# A nanobody loop along the strand of an FeS biogenesis protein

A methionine sits in the middle of this binding site, on a strand flanked by two glycines. It offers a partner both a greasy side chain to lean on and a backbone to hydrogen-bond with. It belongs to an FeS cluster biogenesis domain-containing protein from Gammaproteobacteria, and our target may be just one domain of that protein.

The target sequence: MITVSPAAAEQIRKSAEETDAEGMCLRVAARVTPDEALDYGMGFDDPRDDDLRNTSEGIDIVVAPSSADLLHGTHIDYVQLETGEYNFIFQNPNDPAQKPIKE

The starting nanobody (VHH): QVQLVESGGGSVQAGGSLRLSCAASGTISSIYYMGWFRQAPGKEREGVAALSTRDGSTYYADSVKGRFTVSLDNAKNTVYLQMNSLKPEDTALYYCAATRRYILYGFYEEAIDYWGQGTQVTVSA

Computed backbone of the complex, before any changes:
């Protein structure tokens, strides 16, 4: 199950209106990098029969089976970075780069 | 229907430079992004660099930032990848890629509608 914050949902809806993608699903994808971290992607897409689907903050989210385990429990936020620019962040307990280094 | 034709691959010593080209033809007015993926032997294909045809915004993988530059010649419908300071780990088959969909974050394979056949880049130590 993937969730989005209210701020992320607002930006996603705004982007959908600006790009003529209203009514489409948000596809969220992840892949393991050679460094064993995760690369994230998202964009507007039509649902596929084998997608896992959930709704958060009125956003219909789809995830392919190949990404589902990597993304489980991910929370997507839209925040102001230290640069002053806004961007999406992926808070994901399955991402090795986000796990504490403890023994 | 879009066709992508890559060129410019080859062999170079570490520290060298290459420039890849990808010419697009067909129903190209529908393309939102053009860019490059690469696949090293035994690895999954990864996004390298991309450029929006709408506003010129760019994406770069962290491993290539500062060394690679993507650019677009709208008159020729050709995207370029200038690769400087090449390293042996840049050795891969480089694919041109294009999508008709808006990408909200990243540059990822599941968004791609059209692929080129690939051009080999080999960087020797």
């Amino acid at each position: 199950m993937i969730t989005v914050s209210p701020a992320a949902a607002e930006q996603i809806r705004k982007s959908a209106e600006e790009t003529d993608a209203e009514g489409m699903c948000l596809r969220v994808a992840a892949r393991v990098t050679p460094d064993e971290a995760l690369d994230y992607g998202m964009g507007f897409d039509d649902p596929r029969d084998d997608d896992l689907r959930n709704t958060s903050e009125g956003i219909d989210i789809v995830v392919a089976p190949s990404s589902a385990d990597l993304l489980h429990g991910t929370h997507i936020d839209y925040v102001q970075l230290e640069t002053g620019e806004y961007n999406f962040i992926f808070q994901n307990p399955n991402d090795p780069a986000q796990k504490p280094i403890k023994e | 229907q879009v066709q992508l034709v890559e060129s410019g691959g080859g062999s170079v010593q570490a520290g060298g430079s290459l420039r890849l080209s990808c010419a697009a033809s067909g129903t190209i007015s529908s393309i939102y992004y053009m860019g490059w993926f690469r696949q090293a032997p035994g690895k999954e294909r990864e996004g390298v660099a991309a450029l929006s045809t709408r506003d010129g915004s760019t994406y770069y993988a962290d491993s290539v930032k500062g060394r690679f530059t993507v650019s677009l010649d709208n008159a020729k419908n050709t995207v370029y990848l200038q690769m400087n300071s090449l390293k042996p780990e840049d050795t891969a088959l480089y694919y041109c890629a294009a999508t008709r969909r808006y990408i909200l974050y990243g540059f990822y394979e599941e968004a791609i509608d059209y692929w080129g056949q690939g051009t080999q880049v080999t960087v020797s130590a």

All the complexes here are predicted structures, and every effect on binding is judged by computation rather than measured. Numbering runs sequentially along each chain, not by an antibody scheme.

The methionine is target M42, and the nanobody approaches it with its CDR3 loop. Binder L104 and Y105 hydrogen-bond to it, backbone to backbone, while binder Y108 lies over it. To one side, binder Y102 rests against target T19 and F44. Salt bridges join binder R101 to target D45, and binder E44 and E110 to target R31.

Every mutation is in the nanobody, and each mutant is built on and compared with the best design so far, initially this one.

## The aromatic residues of CDR3

The first mutant combines Y102S, I103F and Y105G, and it is predicted to bind far worse. Binder Y105 had covered target Y40, M42, F88 and F90, a hydrophobic patch that glycine has no side chain to fill. Serine likewise offers little to target T19 and F44. The mutant cannot be placed reliably on the target, so here, as in similar cases, explanations are inferences from the old contacts.

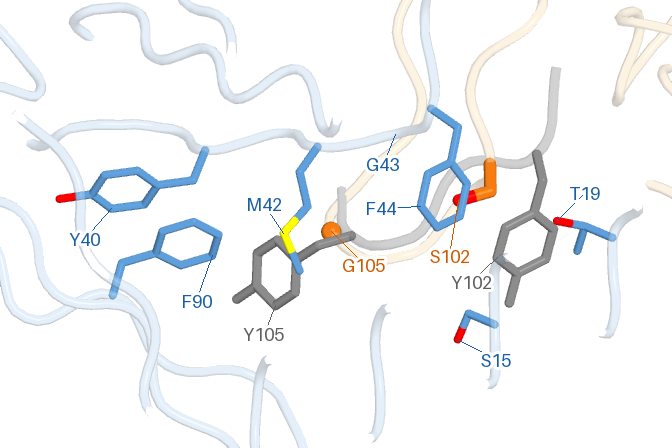
Y105G and Y102S near target T19, Y40, M42, F44 and F90, with old side chains in gray, new ones in orange and target residues in blue. These views use one predicted model apiece and draw its polar contacts as dashes; the discussion ignores those that don't recur across predictions.

L104N, Y105N and Y108F together are computed to be strongly unfavorable, and no dependable complex emerges. Binder L104 and Y105 had both leaned on target M42 and F88, where polar asparagines would probably be costly to bury. Y108F also removes the hydroxyl that could hydrogen-bond to the backbone of target G43, but its share of the result is unknown.

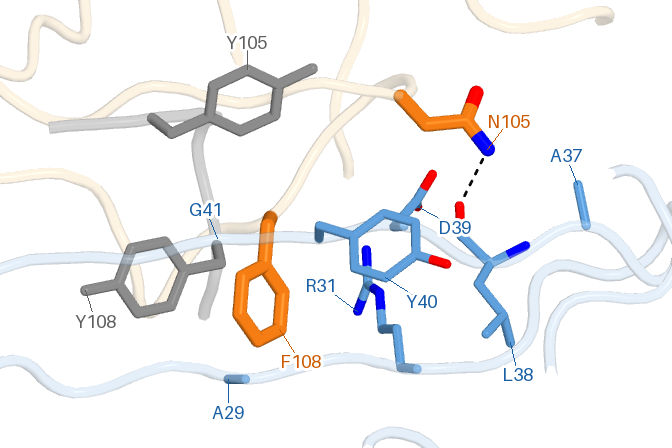
Y108F and Y105N with target A29, R31, Y40 and G41.

Next come Y32R, Y102K and Y105G, a set predicted to be severely damaging. Binder Y32, in CDR1, had only grazed target T19. The mutant puts two positive charges in that neighborhood and again strips the ring from position 105. Either change might account for the lack of a settled binding mode.

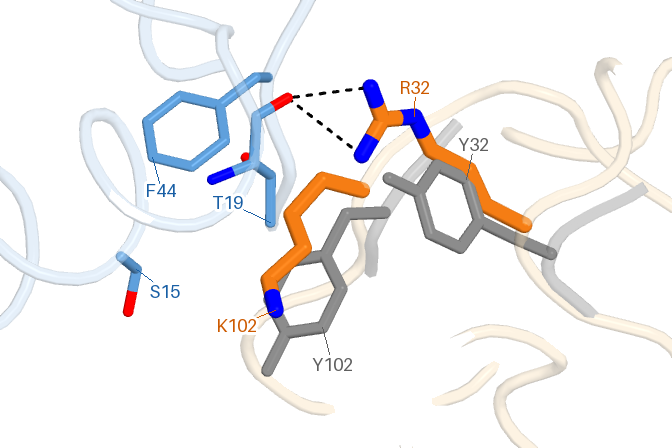
Y102K and Y32R beside target S15, T19 and F44.

## The middle of the loop and its charged flanks

With L104F, G106I and E109D, the nanobody is predicted to bind much worse, and its position becomes uncertain. Binder G106 had just brushed target Y40, as had binder E109 with target R31. Phenylalanine may be too bulky for the leucine's place against target M42 and F88, or branched isoleucine may prevent a bend that glycine allows.

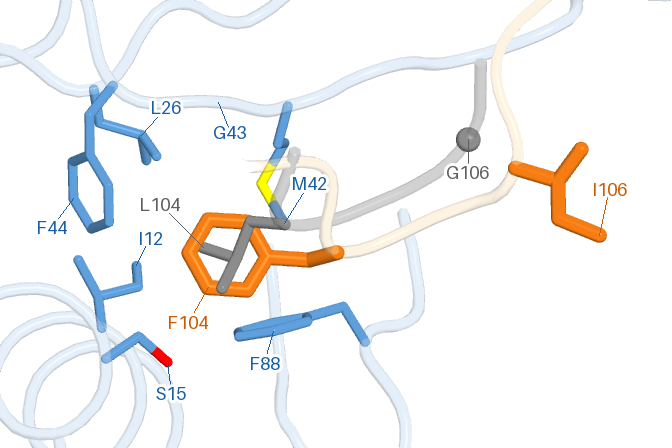
L104F and G106I with target I12, L26, M42, F44 and F88.

The combination of R101Y, Y108R and E110F is computed to be highly unfavorable. It removes the residues that formed salt bridges with target D45 and R31. It also puts a charge where a ring had lain across target A29, G41 and M42. No trustworthy model is available to separate these effects.

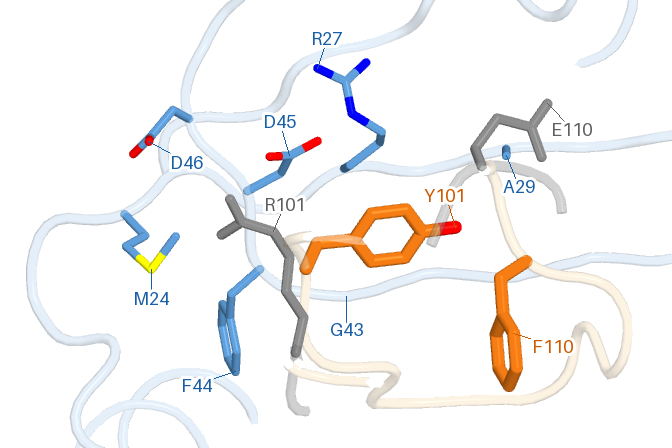
R101Y and E110F near target M24, R27, A29, D45 and D46.

Pairing L104F with G106F is predicted to be very damaging, again without a credible complex. Binder E109 is intact this time, so enlarging positions 104 and 106 is enough to cause trouble. Crowding near target M42 and Y40 is plausible, though either ring could be responsible.

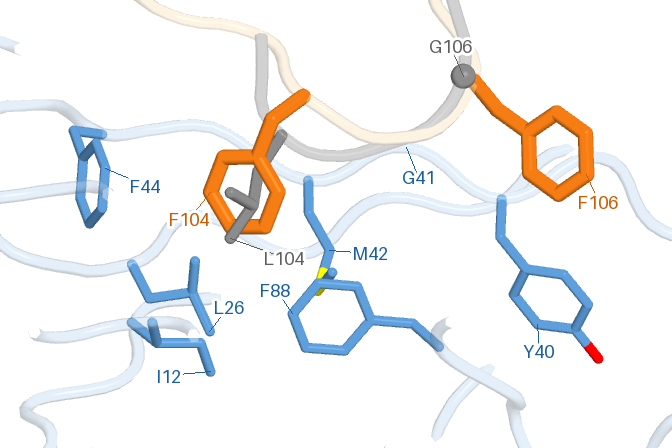
L104F and G106F with target Y40, G41, M42, F44 and F88.

The mutant carrying Y105Q and G106E is predicted to bind far worse and finds no convincing placement. Glutamine is a polar substitute for the tyrosine that covered target F88 and F90. Glutamate adds a charge beside that patch while taking away glycine's flexibility.

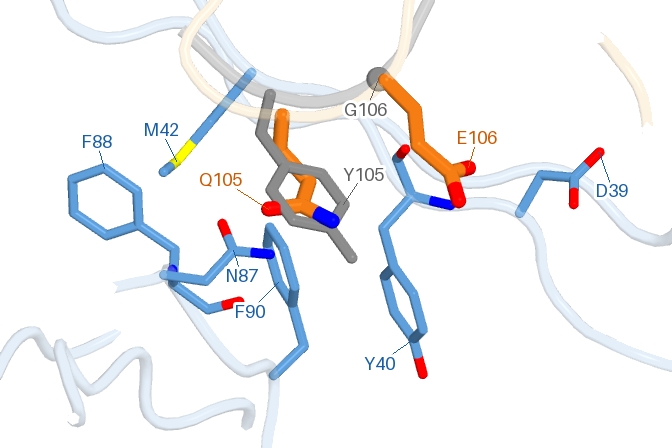
Y105Q and G106E near target D39, Y40, M42, F88 and F90.

Y102F, L104S and Y105M are computed to be very unfavorable as a group. Two of these mutations keep hydrophobic character, but serine gives up most of the leucine that met target M42 and F88. That is a reasonable suspect, although the complex is too uncertain to confirm it.

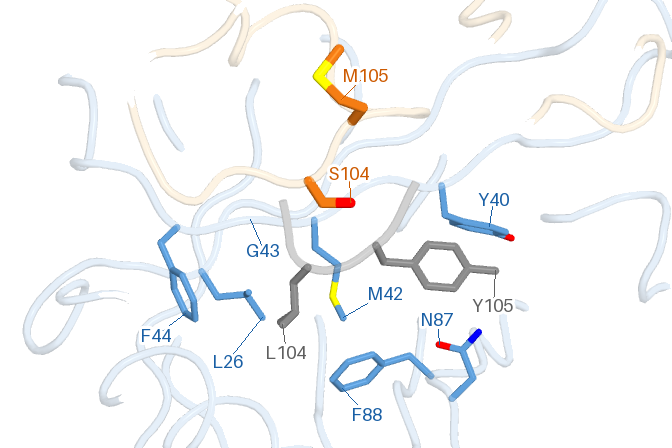
Y105M and L104S, with the mutant laid onto the earlier design's pose, near target Y40, M42, F44 and F88.

## Along the M42 strand

Y105I with Y108H is predicted to be heavily damaging, leaving the binding mode unresolved. Isoleucine keeps position 105 nonpolar but changes its shape. Histidine is smaller and more polar than the tyrosine that covered target A29, G41 and M42. This pair alone cannot tell us which change matters.

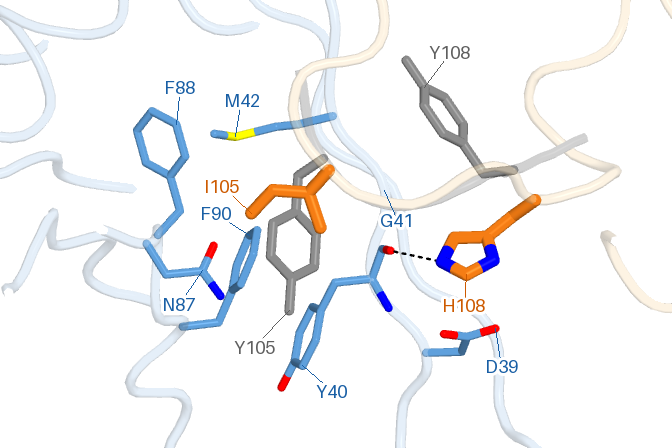
Y105I and Y108H with target Y40, G41, M42, F88 and F90.

Combining Y102F and G106N gives a mutant predicted to bind far worse, with no reliable fit to the target. Phenylalanine keeps the ring that met target T19 and F44, and binder G106 had hardly any contact to lose, so the contacts explain little. Every replacement of that glycine has been part of a poor mutant, hinting at a role in loop shape.

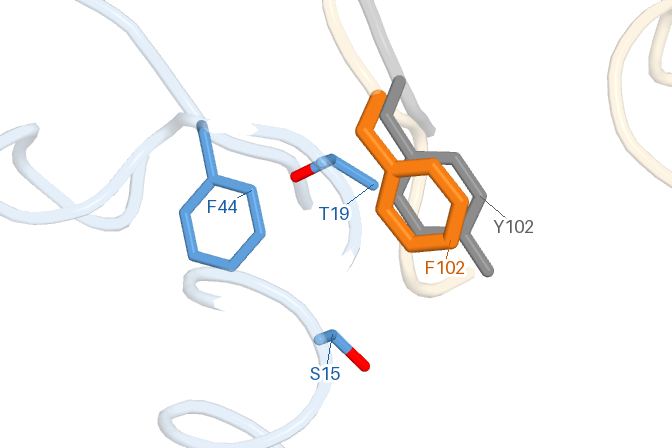
Y102F beside target S15, T19 and F44.

S52N, I103L and Y105I together are predicted to be strongly advantageous. Binder I105 keeps the backbone hydrogen bond to target M42 and the contacts with M42, F88 and F90, while exchanging target Y40 for G41. Binder L103 only skims target M42 and G43, and position 52, in CDR2, has no persistent contact before or after.

The neighbors adjust as well. Binder Y102 gains a backbone-to-backbone hydrogen bond with target F44, binder L104 trades target F88 for F44, and binder R101 reaches target M24. A more compact residue at 105 may let the loop pair further along the strand, although no mutation is isolated here. The earlier trouble with Y105I now looks more likely to reflect its partner, Y108H. This mutant becomes the best design so far, and all three mutations carry forward.

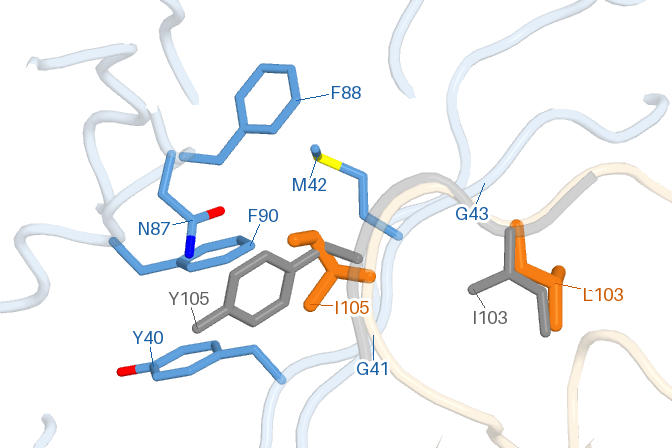
Y105I and I103L with target Y40, G41, M42, G43, F88 and F90.

On that background, R101H plus Y108F is computed to be highly favorable. Binder R101 had touched target M24 and formed salt bridges with D45 and D46. Histidine gives up those bridges and rests against M24 and F44. Binder F108 loses the hydrogen bond to target G43, keeps A29, G41 and M42, and adds R27. Meanwhile, binder L104 picks up target G43 and regains F88.

Closer nonpolar contact seems to outweigh the lost polar bonds, even though binder D113 now sits near a like charge, target D45. The credit belongs to the pair, and both mutations join the best design so far.

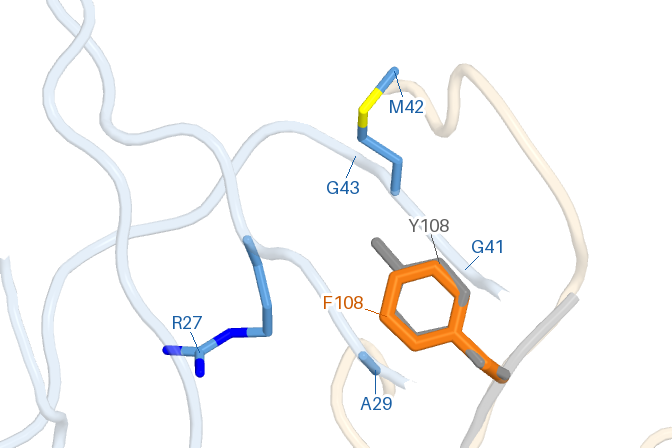
Y108F with target R27, A29, G41, M42 and G43.

## The surfaces around F44 and A29

Y102V and F108H yield a mutant predicted to bind much worse, with no clear placement. Valine has less reach toward target T19 and F44, and its branching could disturb the new backbone pairing. Histidine again brings polarity to the largely nonpolar surface around target A29 and M42.

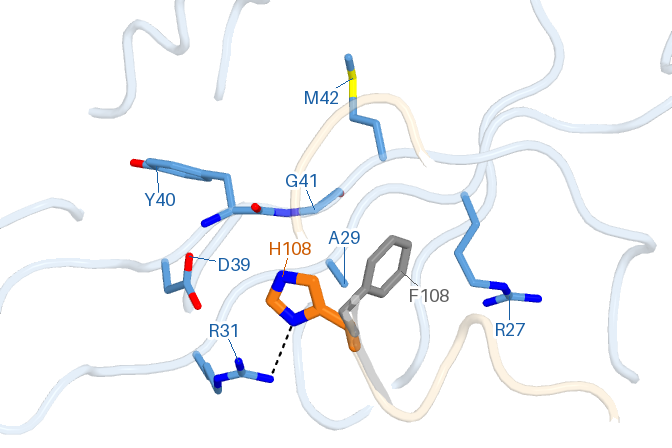
F108H near target R27, A29, R31, G41 and M42.

The trio Y102G, L104K and D113S is predicted to be severely damaging. Serine removes a negative charge near target D45, which ought to help. However, glycine abandons the side-chain contacts at 102, and lysine brings a charge to target M42, F44 and F88. Those costs probably swamp any relief, and no firm complex is obtained.

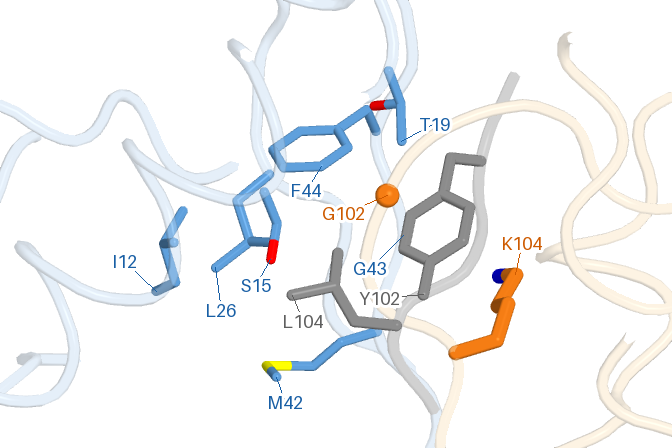
L104K and Y102G with target I12, T19, L26, M42 and F44.

Y32H alongside F108M is computed to be strongly unfavorable, and the model is unreliable. Since binder Y32 had only a faint contact with target T19, suspicion falls on replacing the flat ring at 108 with a flexible chain. An effect of Y32H on the nanobody's own loops remains possible.

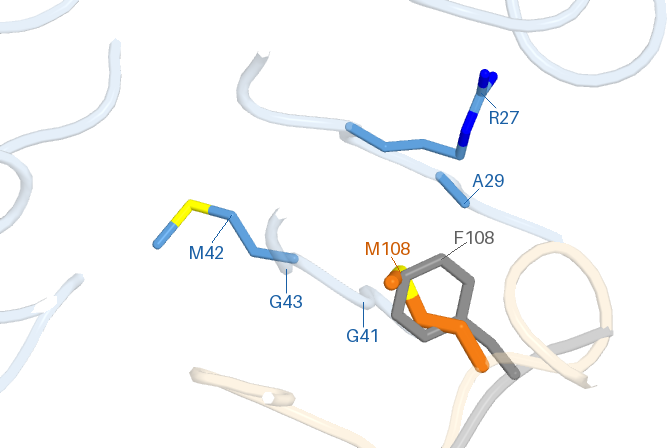
F108M with target R27, A29, G41, M42 and G43.

With Y102L and the reversion I105Y, the nanobody is predicted to bind worse, though the drop is less drastic. Binder L102 retains the contacts with target T19 and F44, including the backbone hydrogen bond. Binder Y105 keeps its bond to target M42 and reaches Y40 and N87, but loses its close side-chain fit against M42. Binder L104 shifts toward target I12 and away from G43 and F88. The larger ring may displace the loop, though Y102L could contribute.

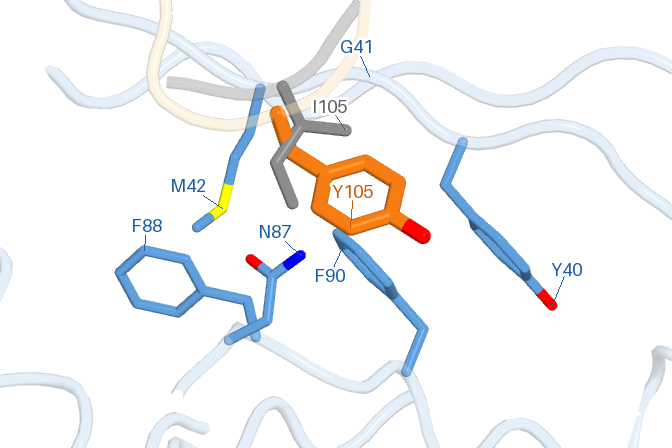
I105Y with target Y40, M42, N87, F88 and F90.

Y102R, I105P and A111G are predicted to be very damaging in combination, with no dependable binding mode. Proline lacks the backbone NH used in strand pairing, so it could disrupt the link to target M42. Arginine adds a charge by target F44, while binder A111 had only glanced off target R27, D45 and R48.

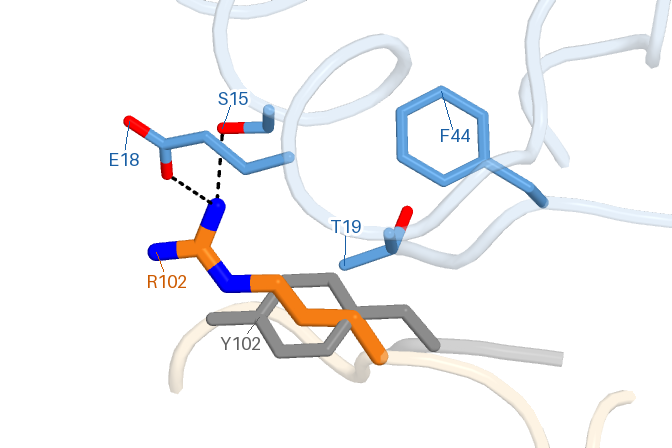
Y102R beside target S15, E18, T19 and F44.

The mutant with Y102W, L104F and F108L is predicted to bind far worse and cannot be positioned with confidence. All three residues stay hydrophobic, so shape is the likelier problem. Positions 102 and 104 grow bulkier next to target F44, while 108 loses its flat face over target A29 and G41.

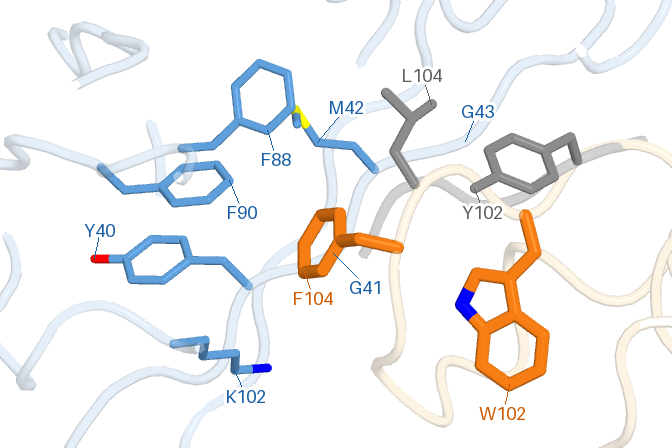
L104F and Y102W with target Y40, M42, F88, F90 and K102.

Y102M, I105V and F108I together are computed to be strongly unfavorable, this time with contacts we can inspect. Binder M102 and V105 preserve their predecessors' contacts and backbone hydrogen bonds, and V105 adds target G41. Binder I108 keeps target A29 and G41 but loses R27 and M42, and binder L104 again lets go of G43 and F88. Backbone pairing alone appears insufficient when the side chains cover less of the target.

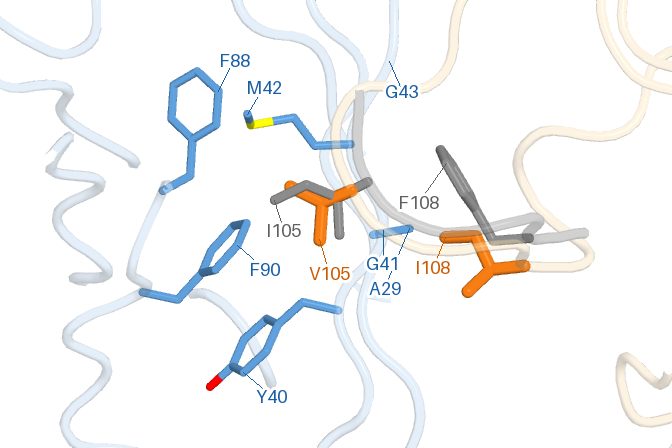
I105V and F108I with target A29, G41, M42, F88 and F90.

## The interface as a whole

The best design overall carries S52N, R101H, I103L, Y105I and Y108F. It is predicted to bind far better than the starting nanobody, and its interface is modelled with confidence.

Its sequence: QVQLVESGGGSVQAGGSLRLSCAASGTISSIYYMGWFRQAPGKEREGVAALNTRDGSTYYADSVKGRFTVSLDNAKNTVYLQMNSLKPEDTALYYCAATRHYLLIGFFEEAIDYWGQGTQVTVSA

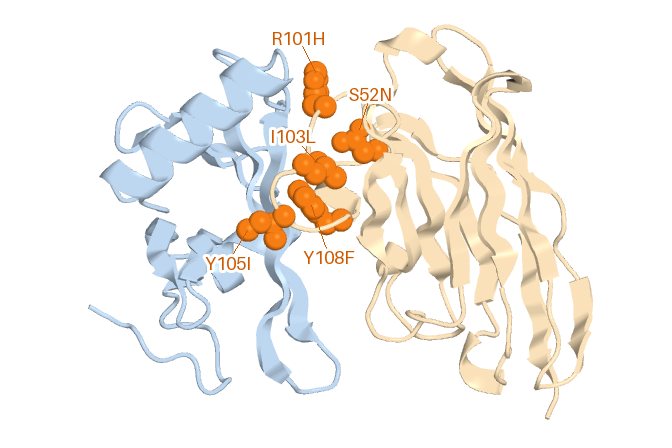
The whole final complex, with the target in pale blue, the binder in pale orange and the side chains that differ from the start as orange spheres.

The predictions favor a CDR3 that pairs its backbone with the target strand, through binder 104 and 105 at target M42 and binder 102 at target F44. Around these bonds, they favor hydrophobic side chains of particular shapes: leucine at 104 against target M42, F44 and F88, isoleucine at 105 against M42, F88 and F90, and a flat phenylalanine at 108 across R27, A29, G41 and M42. Tyrosine is the best-supported choice at 102, although leucine and methionine reach the same target residues. Histidine at 101 suits target M24 and F44.

Polar contacts line the rim. Binder R100 forms a salt bridge with target D46, while binder E110 and framework R45 make backbone hydrogen bonds with target R48 and R31, respectively. Binder D113 near target D45 remains a possible weak spot.

Because the mutations came in groups, the cautions are patterns rather than rules. The predictions disfavor charged or very small residues at 102, polar side chains or extra bulk at 104, glycine, proline or polar amides at 105, and anything polar or nonaromatic in place of the ring at 108. They also favor leaving glycine at 106, where it may help the loop lie along the strand.